# Side-chain changes in a nanobody against a Mycoplasma Sua5/YciO/YrdC/YwlC family protein

Target sequence: MNNDKYKDIIICSTDTVCGIGGPVNNETLELLYELKHRPKNKKIMILVGSLEQAQSFPQWNQKATDLAKEKWPGGVSVVINNQGFRMPNCPLLQAYLIANGPIYMSSANISGEAVLTLQEVSNVFPQVTNIYDFCTPSGKPSDIYNLDTGEVIIRNK

Starting nanobody (VHH) sequence: QLQLVESGGGLVQAGGSMRLSCAASGTVIILDAGWHRQAPGKQRELVARINKYKISYDDSVKGRFTISRDNTKNTVYLQMNSLKVEDTAVYYCAALIVTPGPSITVNKYWGQGTQVTVSS

The predicted pose of the binder on its target:
């Protein structure tokens, strides 16, 4: 093993695009910002395997629950109190999340370019050994429903 | 009910070889598997890991140990060659396993460990 630093970081397929993520904690966030060269002021989506997992977060409220009951599971991200959440339409990933807890997940696609296969993502991040093939991605990013602002961004066409 | 069962451990002289096996019970799919070891007084460490995309080894065992799997038997192997006294440890199998059924599960399981003792 070259480095245990990334032992909890995962690369996986989702119902939308392949991504890189890990457990919901500050260490994971710092590693993800480093790996993706992402500005620290940009929030990273949290994937949940059930509505109950989303409801356990302090940011969550009934308005978000009502929307999630209508839209989830699927390619719809719900932003509430400056945090995005999504329940993927991917039964194996849902089962993983239920058993192992929710995860931060950042898409691994490059804006304006073809989506990456899971193998291609694993080559971009050679430090990561957790590589899980849960389902076939659609190749389209999720729609965003921002309950803080009322904005809706449709991207899942 | 799902269990990972290690076998193949025991006593071996330095320079010798040993093959460890780790079998998953039931009808399951192994997504990821690895061998860890814990020497007396030390922390458990990852030795080797295998999934569909990568095989990786700790630097201390590269070239001497080989991890492999047989999906038809739901079994993961660790072939250990050119064994050294410092390889003495309890070896643990771990795997991320899909259990099919009315409620599908994906979870990590550990075996109970098998002792490997390398004598000079």
């Amino acid at each position: 093993m070259n480095n245990d630093k990334y032992k909890d970081i995962i690369i996986c397929s989702t119902d939308t695009v392949c991504g890189i993520g890990g457990p919901v904690n500050n260490e994971t966030l710092e590693l993800l910002y480093e790996l993706k060269h992402r500005p620290k002021n940009k929030k990273i989506m949290i994937l949940v395997g059930s509505l109950e997992q989303a409801q356990s977060f302090p940011q969550w409220n009934q308005k978000a629950t009502d929307l999630a009951k209508e839209k989830w599971p699927g390619g719809v991200s719900v932003v509430i109190n400056n945090q995005g959440f999504r329940m993927p339409n991917c039964p194996l990933l849902q089962a993983y999340l239920i058993a192992n807890g929710p995860i931060y997940m950042s898409s691994a696609n490059i804006s304006g370019e073809a989506v990456l296969t899971l193998q291609e993502v694993s080559n971009v991040f050679p430090q990561v050994t957790n590589i899980y093939d849960f389902c076939t991605p659609s190749g389209k990013p999720s729609d965003i429903y921002n309950l803080d602002t009322g904005e809706v961004i449709i991207r899942n066409k | 009910q799902l269990q990972l069962v290690e076998s193949g451990g025991g006593l071996v002289q330095a320079g010798g070889s040993m093959r460890l096996s780790c079998a998953a019970s039931g009808t399951v799919i192994i997504l990821d598997a690895g061998w860890h070891r814990q020497a007396p007084g030390k922390q458990r460490e990852l030795v080797a890991r295998i999934n569909k995309y990568k095989i990786s080894y700790d630097d201390s065992v590269k070239g001497r140990f080989t991890i492999s799997r047989d999906n038809t038997k739901n079994t993961v192997y660790l072939q250990m060659n050119s064994l050294k006294v410092e390889d003495t440890a309890v070896y643990y199998c771990a795997a991320l396993i899909v259990t099919p059924g009315p409620s599908i599960t994906v979870n990590k399981y550990w075996g109970q460990g098998t002792q490997v003792t390398v004598s000079s």

The site on this Sua5/YciO/YrdC/YwlC family protein, from an unclassified Mycoplasma, had two parts. The nanobody's CDR3 lay against a helix bearing target L92, A95, Y96 and N100. CDR2 met target L118, Q119 and the loop from P126 to D133, while all three CDRs reached target Y132. Numbering is sequential along each chain and follows no antibody scheme.

All structures were modelled, so every effect on binding is a prediction rather than a measurement. Each trial changed the best design so far, called the incumbent, and was compared with it.

## Trial 1: L96P

L96P in CDR3 was predicted to be severely damaging. Binder L96 had rested against target Y96 and Y132, whereas the variant could not be placed reliably. Proline probably sacrificed that hydrophobic contact and may have distorted the backbone.

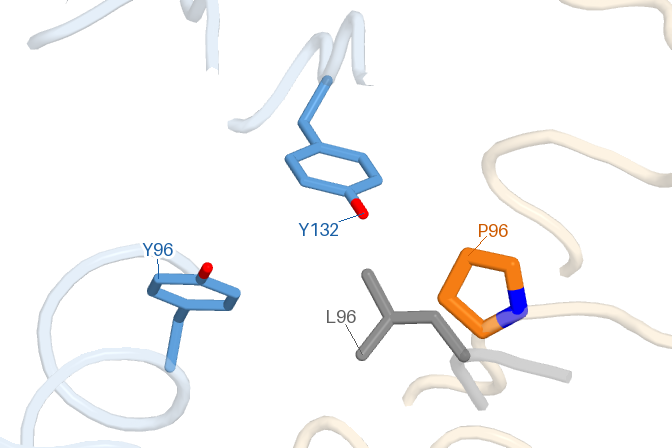
Binder L96P near target Y96 and Y132, with the old side chain gray, the new one orange and target residues blue. In every panel, a dashed line is a polar contact in that particular model; the description keeps to bonds found in a majority of the models.

## Trial 2: D32E and Y53P

With D32E in CDR1 and Y53P in CDR2, predicted affinity decreased sharply. Binder D32 had touched target Y132, while binder Y53 had covered target L118, Q119 and I131 and hydrogen-bonded to D133. No dependable pose emerged, and this trial could not separate the two effects.

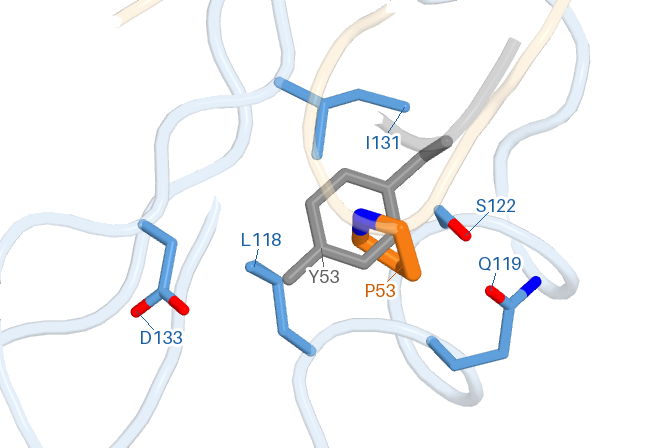
Y53P beside target L118, Q119, I131 and D133.

## Trial 3: D32P

The modelled interface deteriorated greatly with D32P. Aspartate had lain against target Y132, but the variant's placement was uncertain. Proline removes the carboxylate and restricts the backbone, and either could have unsettled CDR1.

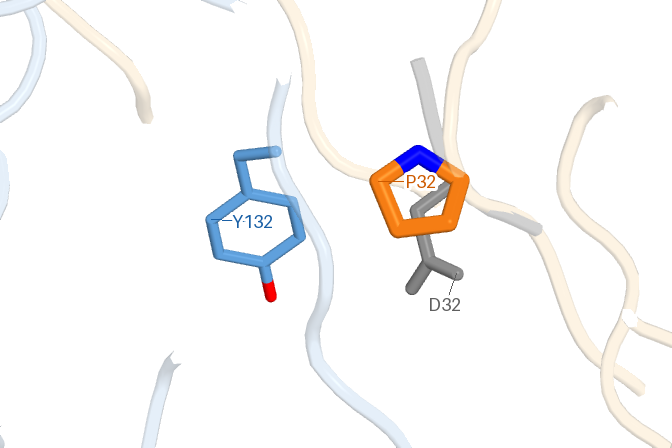
D32P near target Y132, with the variant laid onto the earlier pose.

## Trial 4: Y53Q

Y53Q was predicted to be damaging. The tyrosine's contacts with target L118, Q119, I131 and D133 gave way to an uncertain pose. Glutamine can still form hydrogen bonds, suggesting that the broad aromatic ring mattered.

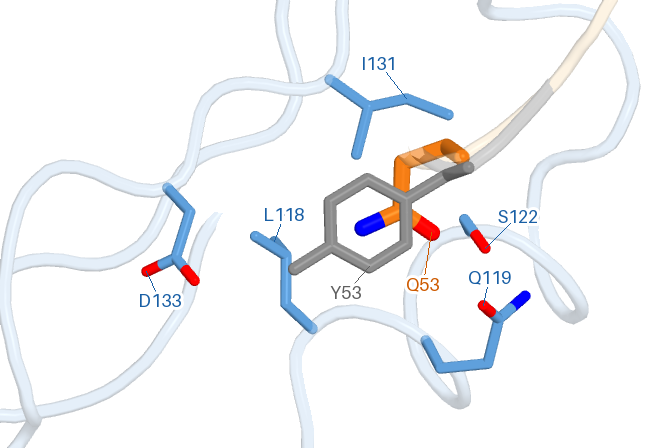
Y53Q superimposed on the earlier pose, beside target L118, Q119, I131 and D133.

## Trial 5: K54R

Predicted affinity increased with K54R in CDR2, and this variant became the incumbent. Lysine had hydrogen-bonded to the backbone of target P126 and V128. Arginine bonded to that of S122, F125 and V128 while leaning on P126 and I131. Its guanidinium group donates hydrogen bonds in several directions, which probably suited these backbone carbonyls. Binder R49 also settled against target T129 and N130.

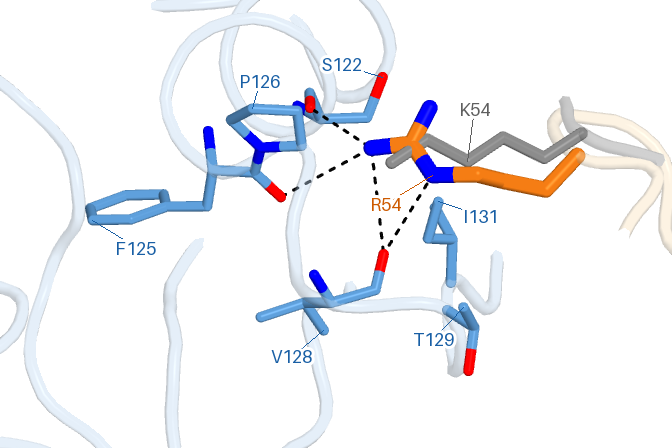
K54R among target S122, F125, P126, V128 and I131.

## Trial 6: D32N and R54N

Together, D32N and R54N decreased predicted affinity. Binder N32 still touched target Y132 but lacked the hydrogen bond D32 made in the incumbent. The shorter binder N54 bonded only to target S122.

Elsewhere, hydrogen bonds from binder R49 to target Y132 and binder N51 to target T129 disappeared. New contacts, including binder L31 with target F134, apparently did not compensate. Neither change could be blamed alone.

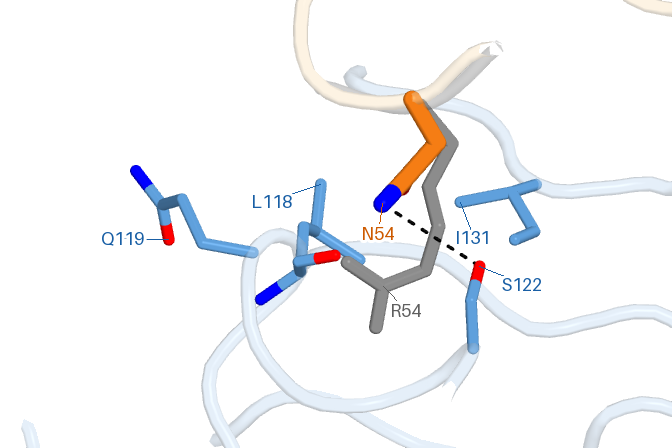
R54N near target L118, Q119, S122 and I131, with the old binder laid onto the new pose.

## Trial 7: K52R

K52R in CDR2 was predicted to be tolerated, without enough benefit to be kept. The incumbent's lysine only grazed target D133, whereas arginine formed a salt bridge with it. The cost of stripping water from the charges may have offset their attraction.

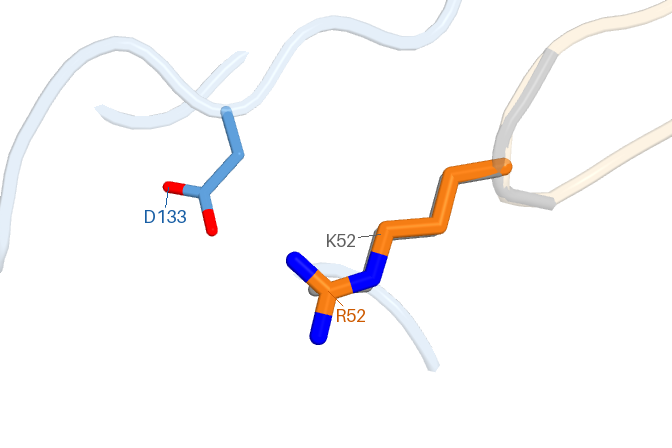
K52R beside target D133.

## Trial 8: I104L

I104L in CDR3 left predicted affinity essentially unchanged, and the incumbent stayed. Isoleucine had brushed target P91, L92 and A95, while leucine sat more firmly on P91 and L92. Binder K52 gained a salt bridge to target D133, and binder R49 lost its packing against target N130. Either hydrophobic isomer seemed adequate.

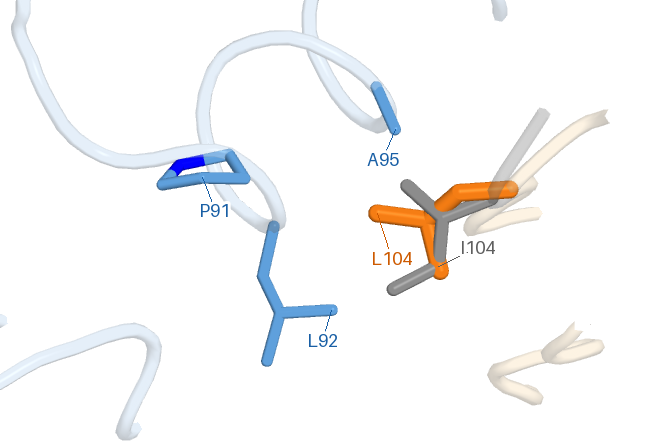
I104L near target P91, L92 and A95.

## Trial 9: L96F

The modelled interface neither improved nor deteriorated with L96F, so leucine was retained. Both side chains lay against target Y96 and Y132. Set beside the proline result, this suggested a need for a sizeable hydrophobic residue, with no extra reward for an aromatic ring.

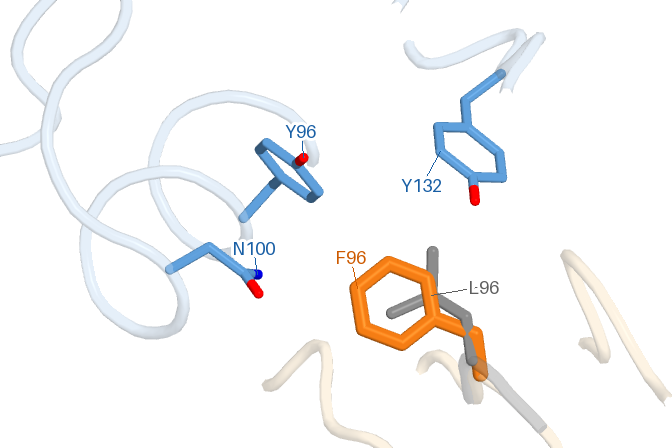
Binder L96F beside target Y96, N100 and Y132.

## Trial 10: P100Y

P100Y in CDR3 was predicted to be advantageous and was carried forward. Proline had made no consistent target contact, and tyrosine only skimmed target L92, so the contacts did not explain the gain. Replacing proline may have let the loop adopt a more suitable shape.

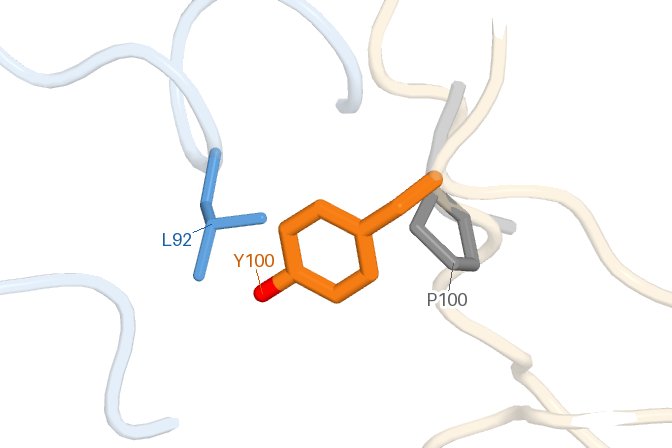
Binder P100Y near target L92.

## Trial 11: N51Y

Predicted affinity decreased steeply with N51Y in CDR2. Asparagine had hydrogen-bonded to the backbone of target T129, whereas the variant had no trustworthy pose. Tyrosine was plausibly too bulky for such a close approach to the target's main chain.

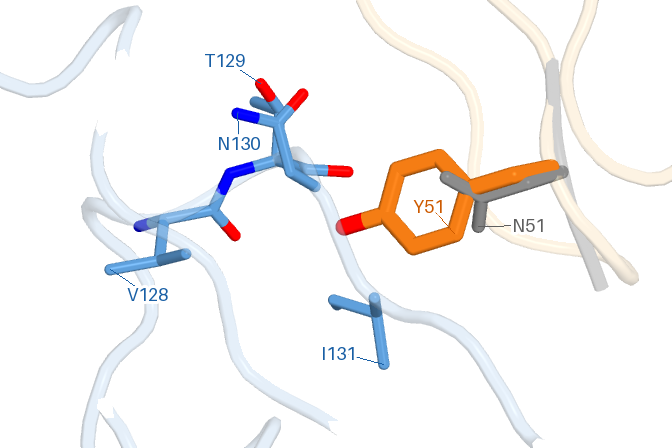
N51Y overlaid on the earlier pose, near target V128, T129, N130 and I131.

## Trial 12: N51T

The modelled interface deteriorated with N51T. Threonine made only glancing contact with target T129, and the backbone hydrogen bond was gone. Being small and polar was apparently insufficient, so both replacements pointed to the particular reach and geometry of asparagine's amide.

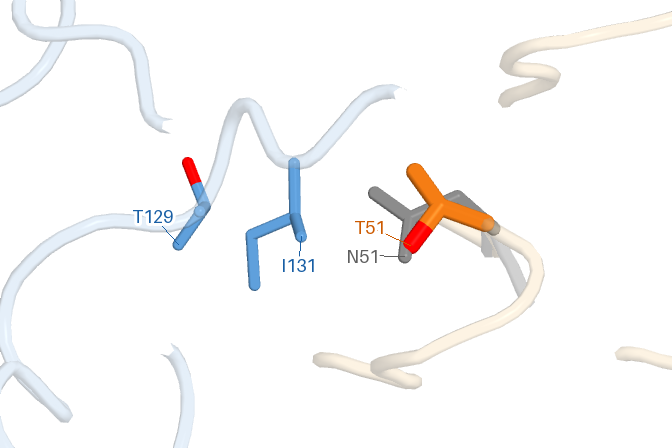
N51T beside target T129 and I131.

## Trial 13: D32E

On its own, D32E was predicted to be damaging. Glutamate kept aspartate's contact with target Y132 and added a hydrogen bond, but binder R49 lost its bond to that same tyrosine. Because the charge was unchanged, the extra length probably disturbed the local arrangement.

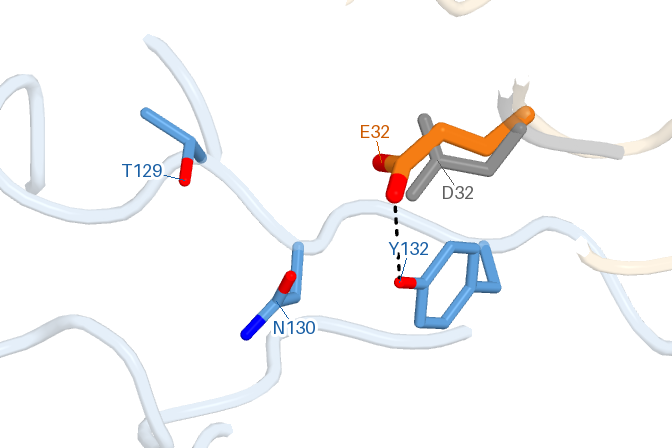
D32E near target T129, N130 and Y132.

## Trial 14: R49Y and S56V

The modelled interface improved with R49Y and S56V in CDR2, and both entered the incumbent. Binder R49 had hydrogen-bonded to target T129, N130 and Y132, whereas tyrosine rested on T129 and kept the bond to N130. Binder S56 had lacked a steady partner, while valine met target M1. Added nonpolar contact may have outweighed the lost bonds, but neither change was tested alone.

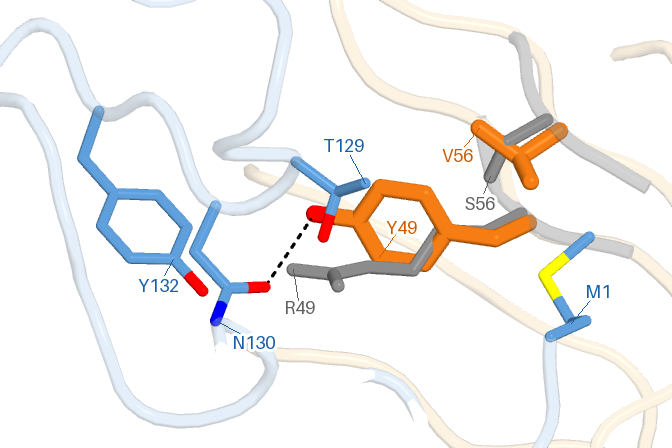
R49Y and S56V with target M1, T129, N130 and Y132.

## Trial 15: V98M

V98M in CDR3 caused a large decrease in predicted affinity. Valine had nestled against target L92, but the methionine variant could not be positioned with confidence. Both residues are hydrophobic, so valine's compact, branched shape probably mattered.

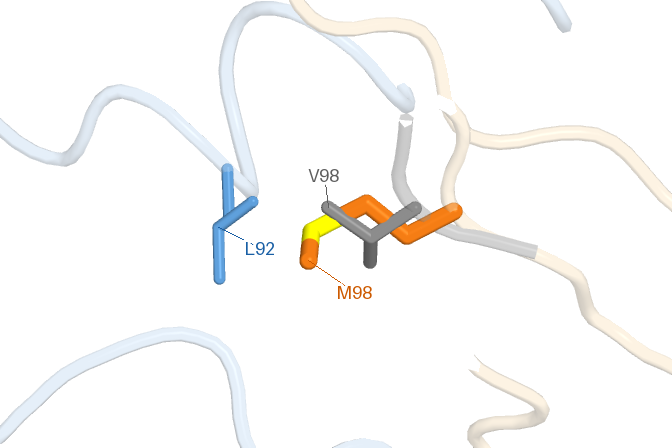
V98M beside target L92.

## Trial 16: R54K

The reversion R54K was predicted to be damaging, and arginine stayed. Lysine again bonded to the backbone of target P126 and V128, giving up arginine's bonds to S122 and F125 and its contact with T129. The preference thus held in two backgrounds, suggesting that positive charge alone was not enough.

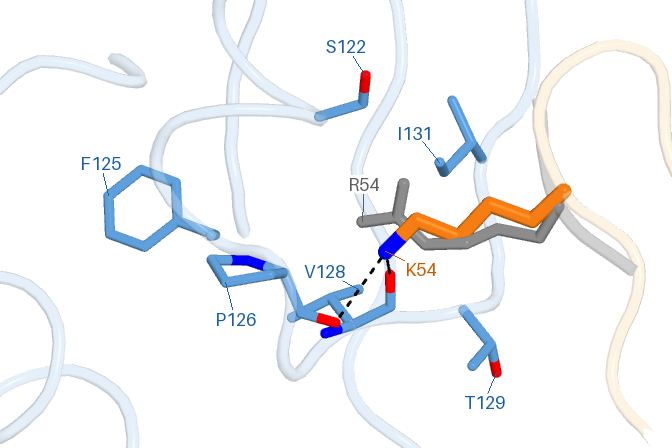
R54K among target S122, F125, P126, V128, T129 and I131.

## The final design

The best design in the series: QLQLVESGGGLVQAGGSMRLSCAASGTVIILDAGWHRQAPGKQRELVAYINKYRIVYDDSVKGRFTISRDNTKNTVYLQMNSLKVEDTAVYYCAALIVTYGPSITVNKYWGQGTQVTVSS

It carried R49Y, K54R, S56V and P100Y. Its predicted affinity was far higher than the start's, and its interface was modelled with confidence.

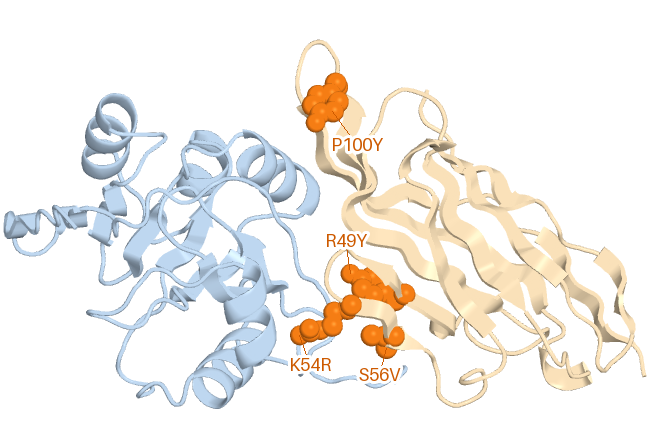
The final complex, with the target pale blue, the binder pale orange and side chains that differ from the start as orange spheres.

## What this target wants from a binder

Along the target's S122 to I131 stretch, the predictions favored side chains able to hydrogen-bond to backbone: arginine at binder position 54 and asparagine at 51. They also favored aromatic Y53 against target L118, Q119 and I131, and a short aspartate at binder 32 beside target Y132. Binder Y49 and V56 were favored as a pair.

Against the helix bearing target L92 and Y96, the models favored hydrophobic residues, with compact valine at binder 98, leucine or phenylalanine at 96, and isoleucine or leucine at 104. Binder V106 also lay there but was never varied. Tyrosine was preferred to proline at binder 100, for unclear reasons.

The predictions argued against proline at binder 32 or 96, longer side chains at 32, 51 or 98, and the substitutions N51T, Y53Q and R54K, which kept hydrogen-bonding ability but altered reach or shape.